Stepwise mutation of a minibinder against a putative tRNA methyltransferase

The target is a putative tRNA (cytidine(34)-2'-O)-methyltransferase from Bacillota.

Target sequence: MKHKNIIVLVNPDIPYNTGNIGRTCVIANAELHLVKPLGFSLDDKYIKRAGMDYWQDIELTVWESLDEFSKFLEEKVESNEYQAIYCTTKAKKNIGELKIDRPAIIILGSESAGLPEDWMALHPDRCYRIPMSEHYRSLNLSNSEAIVLYEVLRQQGYPELH

Starting minibinder sequence: MITLDMLDDDTAHVTVDGRDYYAEIHKILKPEGPPYYAMLFDAAGNLTIDYLFLDEDEDGRLYPKPDENAF

Modelled complex:
């Protein structure tokens, strides 16, 4: 596979979740992108606690705004280098309907608000949800990220992973 | 039923359906959305509720806010 998958967190609130996601990214050979504003400083002790020794090995990109990230995203999708996936509980399609044949950019929103609705509405075809029981709170962001990333990896045949 | 009684600027006693917790309160640095979240620990010091978003009323009192949006 020509490019690594990319995990993108838009406006994350909680540093402990970002640290856990960073750990998964290193283990799964994925890049991590963060879109400001962030709910925390990147020096926050809970990022390092959750990321452990893995945090120093992260391929990290930080975007100053959603608009800046959106320009990058649309360029990569228009060139067919990547396929974009928006993870949202509001999607009509579930992850079982996902079809992946190229590197993926997997985009998740904040713990408090999810992805911006107006932004998602520009591309409803990119939106997927994880099926969940309706009786409970939503999954932790790091769990949702891992589930979607590993469904993508399963379809790709786990490139360079054992 | 959730009750929250501040002990100082960064800590609180919290009950959730009659069970007692110690809360660490953290500021969220974003300009929009809930201004704080709490990590809830049991009496043994184990993290048992990883986060609970908090809002602030006009008198500065913190209270739990339902989170209707998720990733």
């Amino acid at each position: 596979m020509k490019h690594k998958n990319i995990i993108v967190l838009v406006n994350p609130d909680i540093p402990y979740n970002t640290g856990n996601i960073g750990r998964t990214c290193v283990i799964a050979n994925a890049e991590l992108h963060l879109v400001k504003p962030l709910g925390f400083s990147l020096d926050d002790k809970y990022i390092k606690r959750a990321g452990m020794d893995y945090w120093q090995d992260i391929e990290l990109t930080v975007w100053e705004s959603l608009d800046e990230f959106s320009k990058f995203l649309e360029e990569k999708v228009e060139s067919n280098e990547y396929q974009a996936i928006y993870c949202t509980t509001k999607a009509k399609k579930n992850i079982g309907e996902l079809k992946i044949d190229r590197p993926a950019i997997i985009i998740l929103g904040s713990e408090s608000a999810g992805l911006p609705e107006d932004w998602m509405a520009l591309h409803p075809d990119r939106c997927y949800r994880i099926p969940m029981s309706e009786h409970y709170r939503s999954l932790n962001l790091s769990n949702s990220e891992a589930i979607v990333l590993y469904e993508v990896l399963r379809q790709q045949g786990y490139p360079e992973l054992h | 039923m959730i009750t929250l009684d501040m002990l100082d600027d960064d800590t609180a006693h919290v009950t959730v359906d009659g069970r007692d917790y110690y809360a660490e309160i953290h500021k969220i640095l974003k300009p929009e959305g809930p201004p704080y979240y709490a990590m809830l620990f049991d009496a043994a010091g184990n993290l048992t509720i990883d986060y609970l978003f908090l809002d602030e009323d006009e008198d500065g009192r913190l209270y739990p806010k339902p989170d209707e949006n998720a990733f």

Every structure and binding outcome described here is predicted by computation, and none has been measured.

The first step examines Y37F, and the predicted result for binding is parity with the starting sequence, which remains the working design. On the binder's fourth strand, Y37 lies against target I14 and P15, and phenylalanine keeps both contacts. The ring appears to be what suits this nonpolar patch, with little contribution from the hydroxyl.

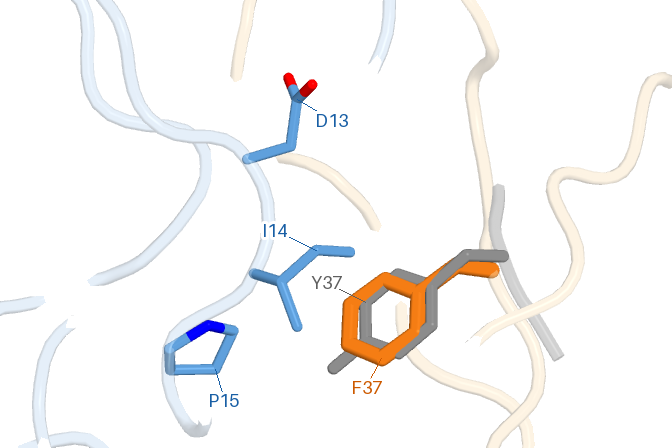
Y37F beside target D13, I14 and P15, with the old side chain in gray, the new one in orange and target residues in blue. Each close-up shows one of several predicted models, with close polar atoms joined by dashes; the text follows the consensus of the predictions, so the two can differ.

The binder is next changed by L29R and Y37F, with no net effect on predicted binding, and neither is kept. Binder loop residue L29 rests against target G39 and F40 and shares a backbone hydrogen bond with G39. Arginine preserves all of this and also reaches target S41, while binder F37 behaves as before. A bond between backbones may explain why so different a side chain is tolerated.

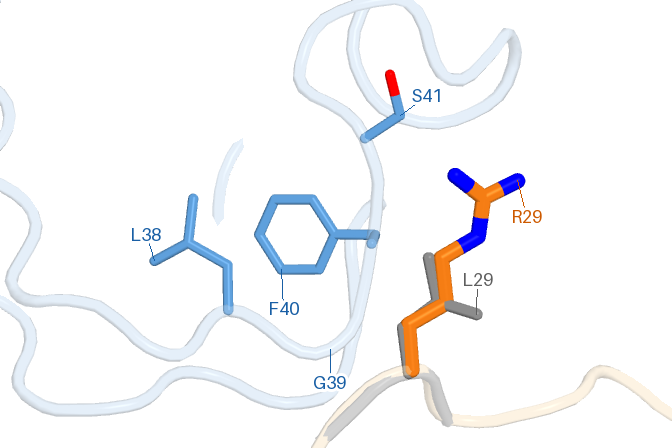
L29R alongside target L38, G39, F40 and S41.

With Y51R, F53A and D67F, the interface is expected to be far worse than that of the working design, and the set is discarded. On the binder's fifth strand, Y51 and F53 both meet target I14 and E111. Y51 also hydrogen bonds through its backbone to target R137, F53 extends to target D13 and S112, and binder D67 has no lasting contact. The variant cannot be placed reliably on the target. Losing two aromatic rings is a plausible cause, although no single mutation can be blamed.

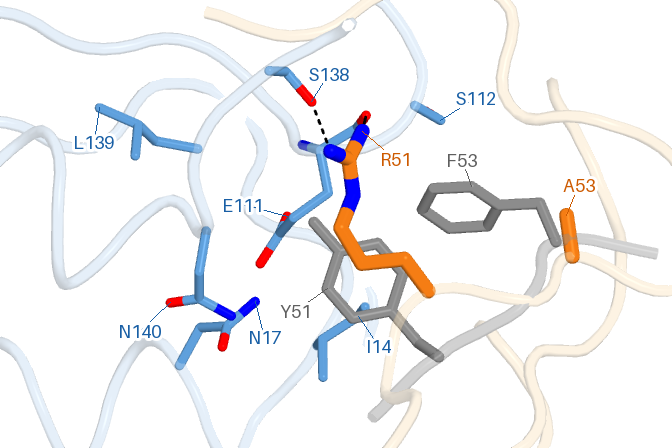
Y51R and F53A with target residues including I14, E111, S112 and N140.

I49V may leave the binder about as potent as the working design, according to the prediction, and is not retained. In this binder loop, isoleucine only grazes target R137, and the shorter valine only grazes target N140, so there seems little to lose by removing a carbon.

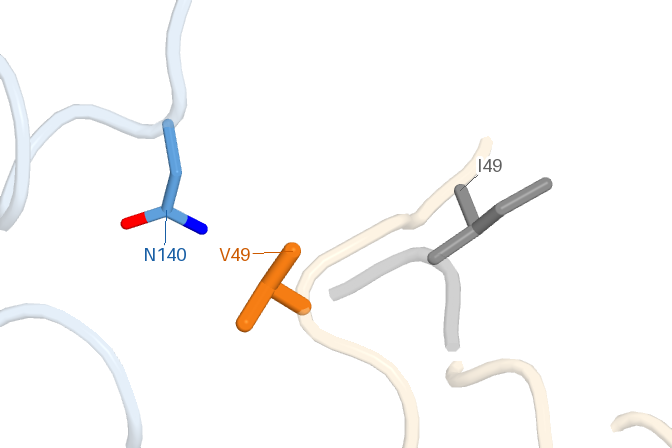
I49V near target N140, with the old binder laid onto the new pose.

The next step examines Y22F, K65R and E68Q, and the result is a gain in predicted binding. All three enter the working design. Binder position 22 is on the third strand and positions 65 and 68 are in the C-terminal loop, and none makes a persistent target contact before or after. The set removes a hydroxyl and a negative charge and exchanges one basic group for another, but the contacts do not explain the gain.

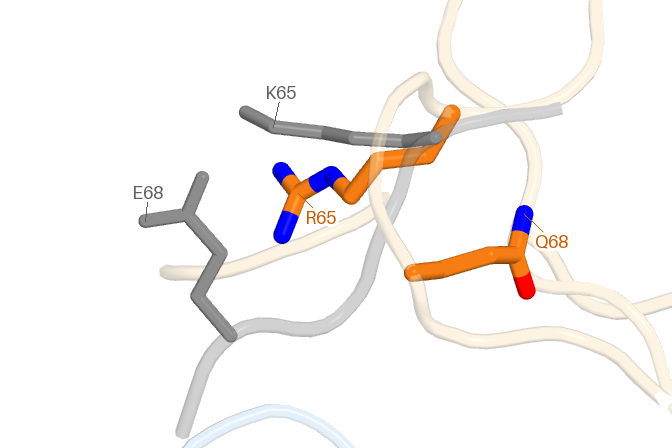
E68Q and K65R, with the old binder laid onto the new pose and no target residue close enough to draw.

The binder is then changed by L52V and D55L. Predicted binding is enhanced, and both are carried forward. Neither of these fifth-strand positions engages the target in either form. Elsewhere, however, binder I28 now meets target D13, and the recently introduced R65 hydrogen bonds to the backbone of target S112. The benefit may therefore be indirect, through a shift in how the binder sits, and it cannot be assigned to either mutation alone.

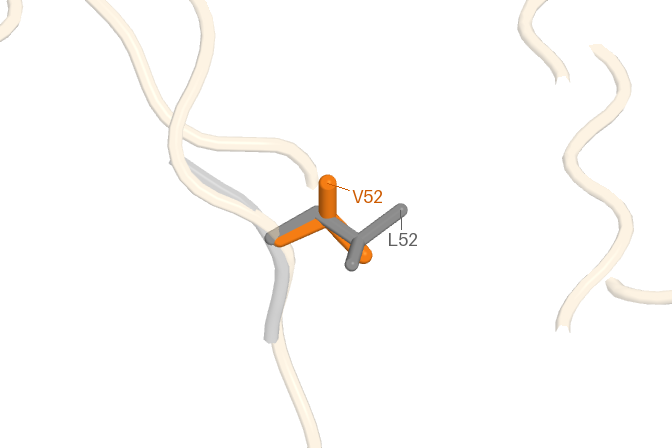
L52V, with no target residue close enough to draw.

For I49L, the modelled interface is likely on a level with that of the working design, so isoleucine stays. By now binder I49 lies against target N140 and hydrogen bonds to it through the backbone. Leucine keeps both interactions and adds contact with target Y16, but this extra hydrophobic contact brings no evident advantage.

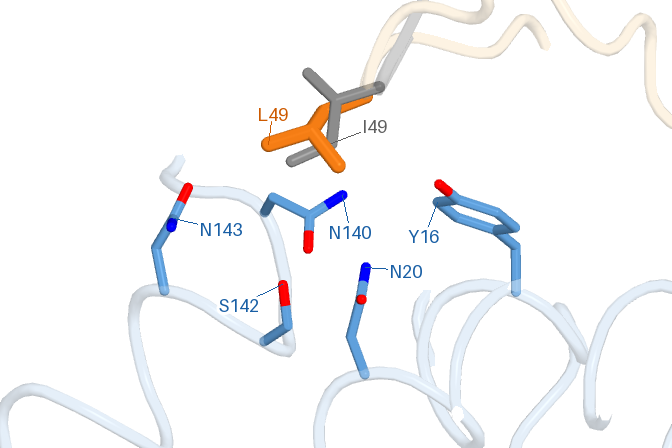
I49L among target Y16, N20, N140, S142 and N143.

L29I with F71W may leave predicted potency unchanged, and the pair is set aside. Isoleucine, similar to leucine in size and character, reproduces its contacts with target G39 and F40. At the binder's C-terminus, F71 only brushes target T89, K90 and A113, whereas the larger tryptophan settles against target K90, A113 and G114. Fuller coverage of these loops appears to count for little.

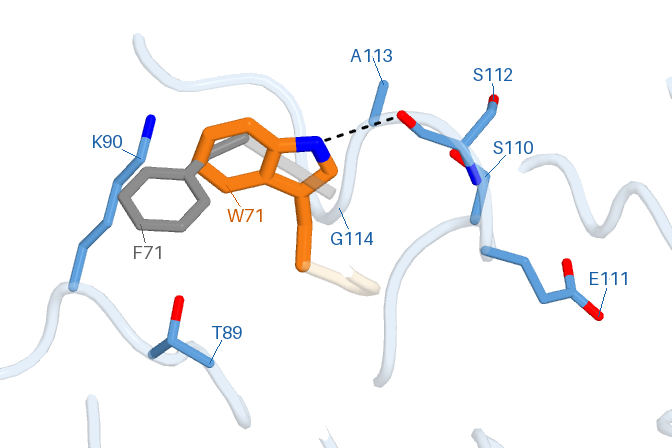
F71W near target T89, K90, A113 and G114, with the old binder laid onto the new pose.

When I49G is examined, the result is a gain in predicted binding, and glycine joins the working design. The backbone hydrogen bond from binder I49 to target N140 disappears, leaving only faint contact with target Y16 and N140. The gain belongs to this one mutation, yet the contacts do not account for it. Glycine may relieve crowding or let the loop adopt a shape less accessible to isoleucine, valine and leucine.

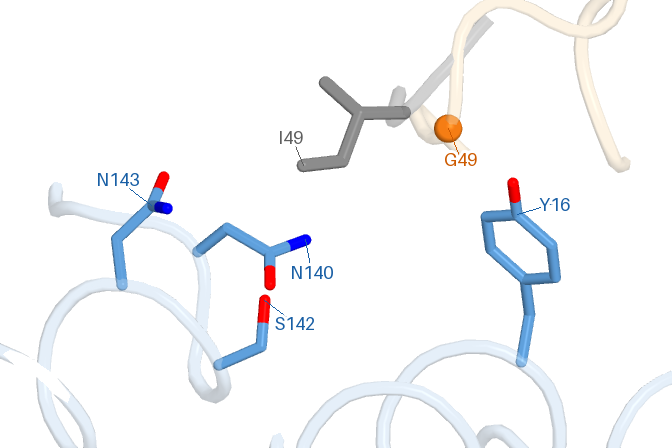
I49G beside target Y16, N140, S142 and N143.

The binder is changed by I28D and K30D, and a large impairment of predicted binding follows. Both are rejected. Binder K30 forms a salt bridge with target D13, hydrogen bonds to the backbone of target N11 and lies along target P37, L38 and G39, while I28, in the same binder loop, makes only slight contact. Neither aspartate engages the target. The intervening L29 also loses its hold on target G39 and F40, although binder P34 and P35 find new contacts. Placing two carboxylates near target D13 while removing its positive partner probably displaces the loop.

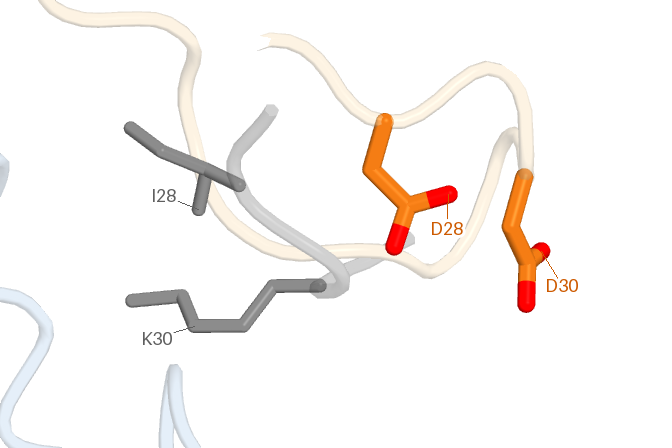
K30D and I28D, with the old binder laid onto the new pose and no target residue near enough to draw.

The interface computed for N69F is likely equal to that of the working design, which keeps its asparagine. In the binder's C-terminal loop, N69 contacts target R137 and hydrogen bonds to the backbone of target S138. Phenylalanine retains the contact but has no polar group for the bond. Binder A70 also leaves target A113, while binder Y51 gains a hydrogen bond to target N17, so the changes may cancel.

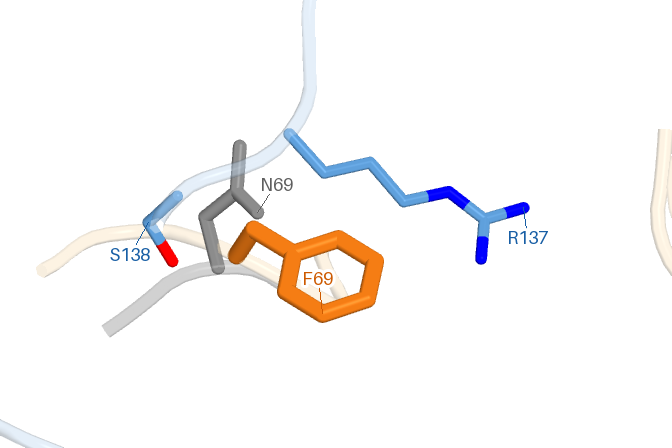
N69F next to target R137 and S138.

F53S is predicted to render the binder far less potent, and phenylalanine is kept. Its ring spans target D13, I14, E111 and S112, joining two loops, whereas the small, polar serine scarcely reaches S112. Binder Y51 also loses target E111, and binder L47 loses target Y46 and R49. A new backbone hydrogen bond from binder G49 to target N140 does not compensate. This single mutation suggests that the ring is an anchor that also helps seat other parts of the interface.

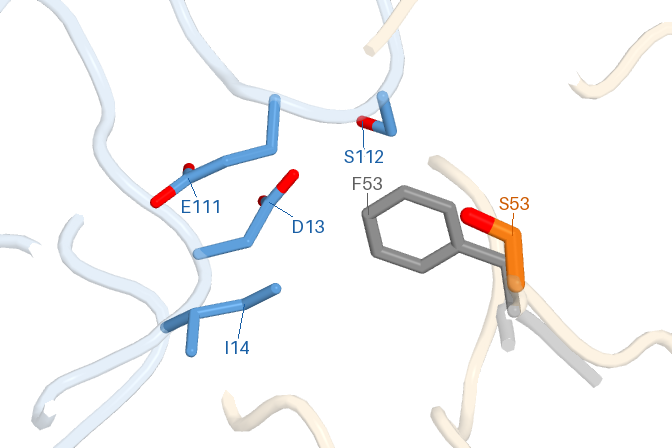
F53S facing target D13, I14, E111 and S112.

The following step examines A70F with F71Y and finds parity in predicted binding, so neither is adopted. Binder A70 touches target A113, and phenylalanine extends this to target S112. The terminal tyrosine replaces glancing contacts with a backbone hydrogen bond to target T89 and packing against target L108, L141 and S144. These additions do not explain the tie, though ordering a flexible tail may cost as much as it returns.

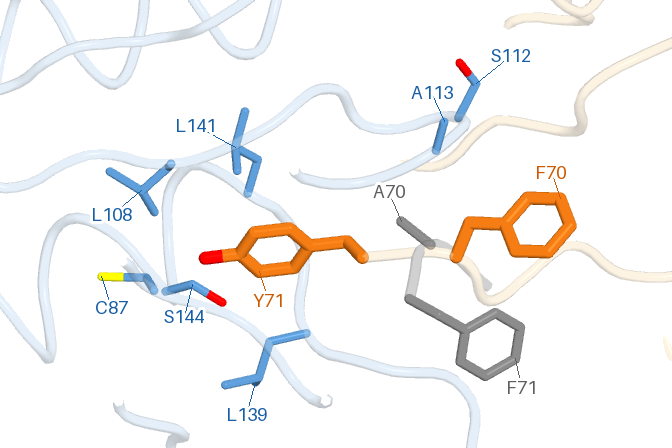
F71Y and A70F near target L108, S112, A113, L141 and S144, with the old binder laid onto the new pose.

Changing the binder by V16A and F53W impairs predicted binding, and the working design stands. On the binder's second strand, alanine gives up a marginal contact with target R137. Tryptophan meets the same target residues as F53, but binder Y37 loses target P15 and binder L47 loses target Y46 and R49. Gains elsewhere, including a salt bridge from binder D17 to target R137, fall short. The larger ring may push neighbouring surfaces apart, although V16A could contribute.

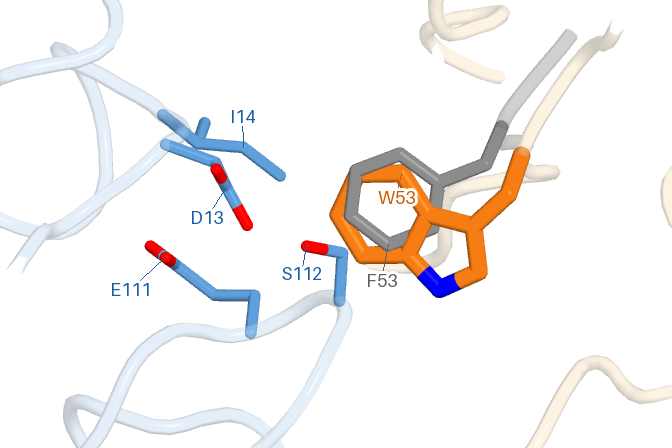
F53W against target D13, I14, E111 and S112.

With G49I and F71I, the predicted interface is likely as good as that of the working design, which is left unchanged. The restored isoleucine regains firm contact with target N140, and binder I71 trades light contacts for a backbone hydrogen bond with target S112. Binder Y51 and Q68 also engage target R137. Since glycine alone outperforms isoleucine at binder position 49, the terminal mutation may be offsetting the reversion, but it is not tested separately.

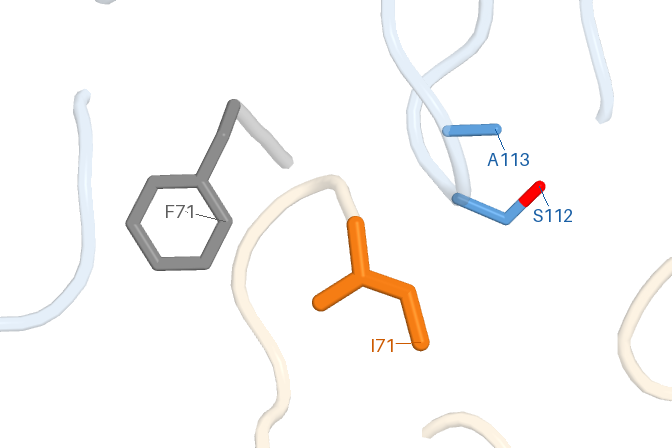
F71I near target S112 and A113, with the old binder laid onto the new pose.

F53L, R65N and F71Y together are expected to make the binder less potent, and are dropped. Of the target residues that F53 covers, leucine reaches only S112. The shorter asparagine loses both the contact and the hydrogen bond that binder R65 makes with that serine, while the terminal tyrosine lies against target K90 and A113. Because F71Y also appears in a neutral variant, the other two mutations are the likelier causes.

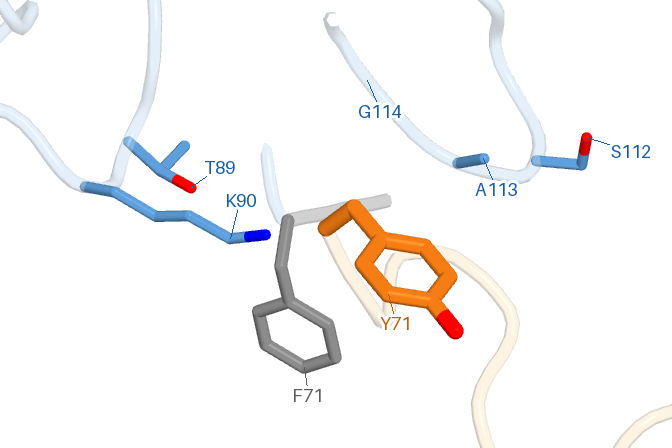
F71Y with target T89, K90, S112, A113 and G114.

Binding is next examined for H26F, L29D and K30N, and the result is a large predicted loss. None is kept. On the binder's third strand, phenylalanine meets target Y46 as histidine does. Binder D29 keeps the backbone bond to target G39 but loses target F40. Binder N30 touches only target P37, which binder P31 no longer reaches. Short and uncharged, asparagine replaces neither lysine's salt bridge to target D13 nor its hydrogen bond to target N11, which plausibly contributes to the loss alongside L29D.

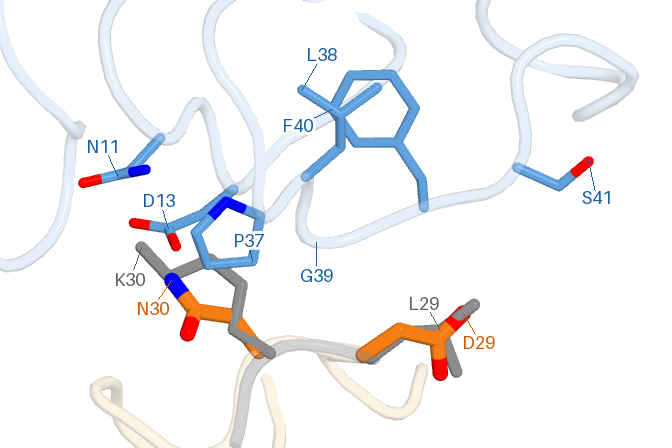
K30N and L29D with target residues including N11, D13, P37, G39 and F40.

The binder is changed by I28N and Y37F, with no net effect on computed binding, and the working design is unaltered. Asparagine turns a slight contact with target D13 into a hydrogen bond, binder K30 gains one to target S112, and binder F37 again covers target I14 and P15. A neutral amide seems acceptable beside the target's carboxylate, although the new bonds may merely replace bonds to water.

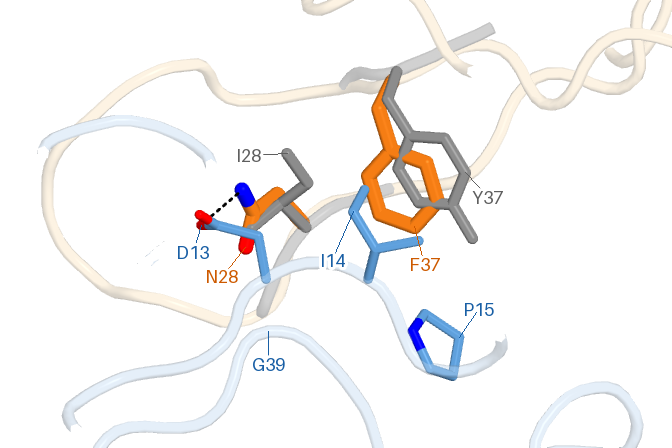
Y37F and I28N beside target D13, I14, P15 and G39.

For L29D, M39Y and L47R, the modelled interface is likely worse than that of the working design, and the set is not adopted. Aspartate retains only the backbone bond to target G39. On the binder's fourth strand, M39Y exchanges contact with target Y46 for target Y16. Binder loop residue L47 lies against target Y16, Y46 and R49, whereas arginine keeps only Y16 and brings its positive charge close to R49. Binder K30 and Y37 also lose some packing. Reduced nonpolar contact and charge repulsion may both contribute.

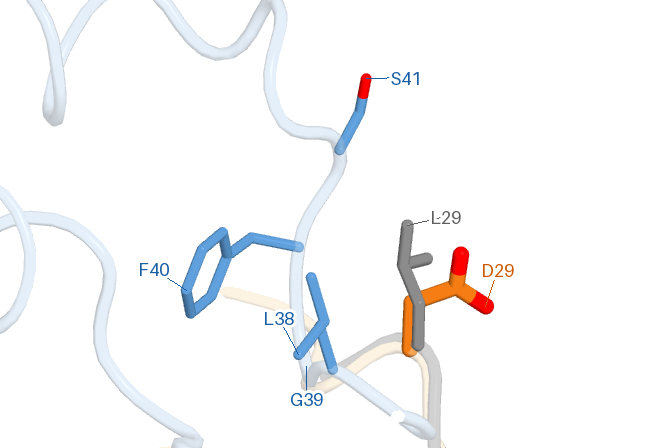
L29D alongside target L38, G39, F40 and S41.

The best design overall carries Y22F, I49G, L52V, D55L, K65R and E68Q. It is predicted to bind far better than the starting sequence, and its interface is modelled with confidence.

Final sequence: MITLDMLDDDTAHVTVDGRDYFAEIHKILKPEGPPYYAMLFDAAGNLTGDYVFLLEDEDGRLYPRPDQNAF

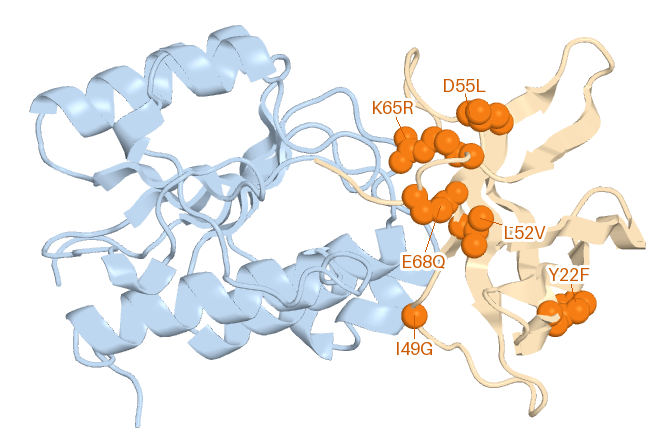
The whole final complex, with the target in pale blue, the binder in pale orange and side chains that differ from the start as orange spheres.

The predictions favor a binder with two main anchors. One is phenylalanine at position 53, which with Y51 beside it covers the target loops bearing I14 and E111. The other is lysine at position 30, long and positive enough to pair with target D13, next to a residue 29 that bonds to the backbone of target G39 and reaches target F40, as leucine, isoleucine and arginine all do. Around these, binder position 37 offers an aromatic ring to target I14 and P15, binder E24, H26, M39 and L47 gather around target Y46, and binder R65 bonds to target S112. Glycine is favored at binder position 49, and the grouped mutations at 22, 65 and 68 and at 52 and 55 appear to help largely indirectly.

The predictions disfavor serine at binder position 53 and, on the evidence of combined mutations only, alanine, leucine or tryptophan there. The same caution applies to replacing binder K30 or R65, placing aspartate at binder position 28 or 29, and bringing a positive charge near target R49. Larger aromatic residues at binder positions 69 to 71 give no predicted gain, so preserving the anchors appears to matter more than adding contacts at the tail.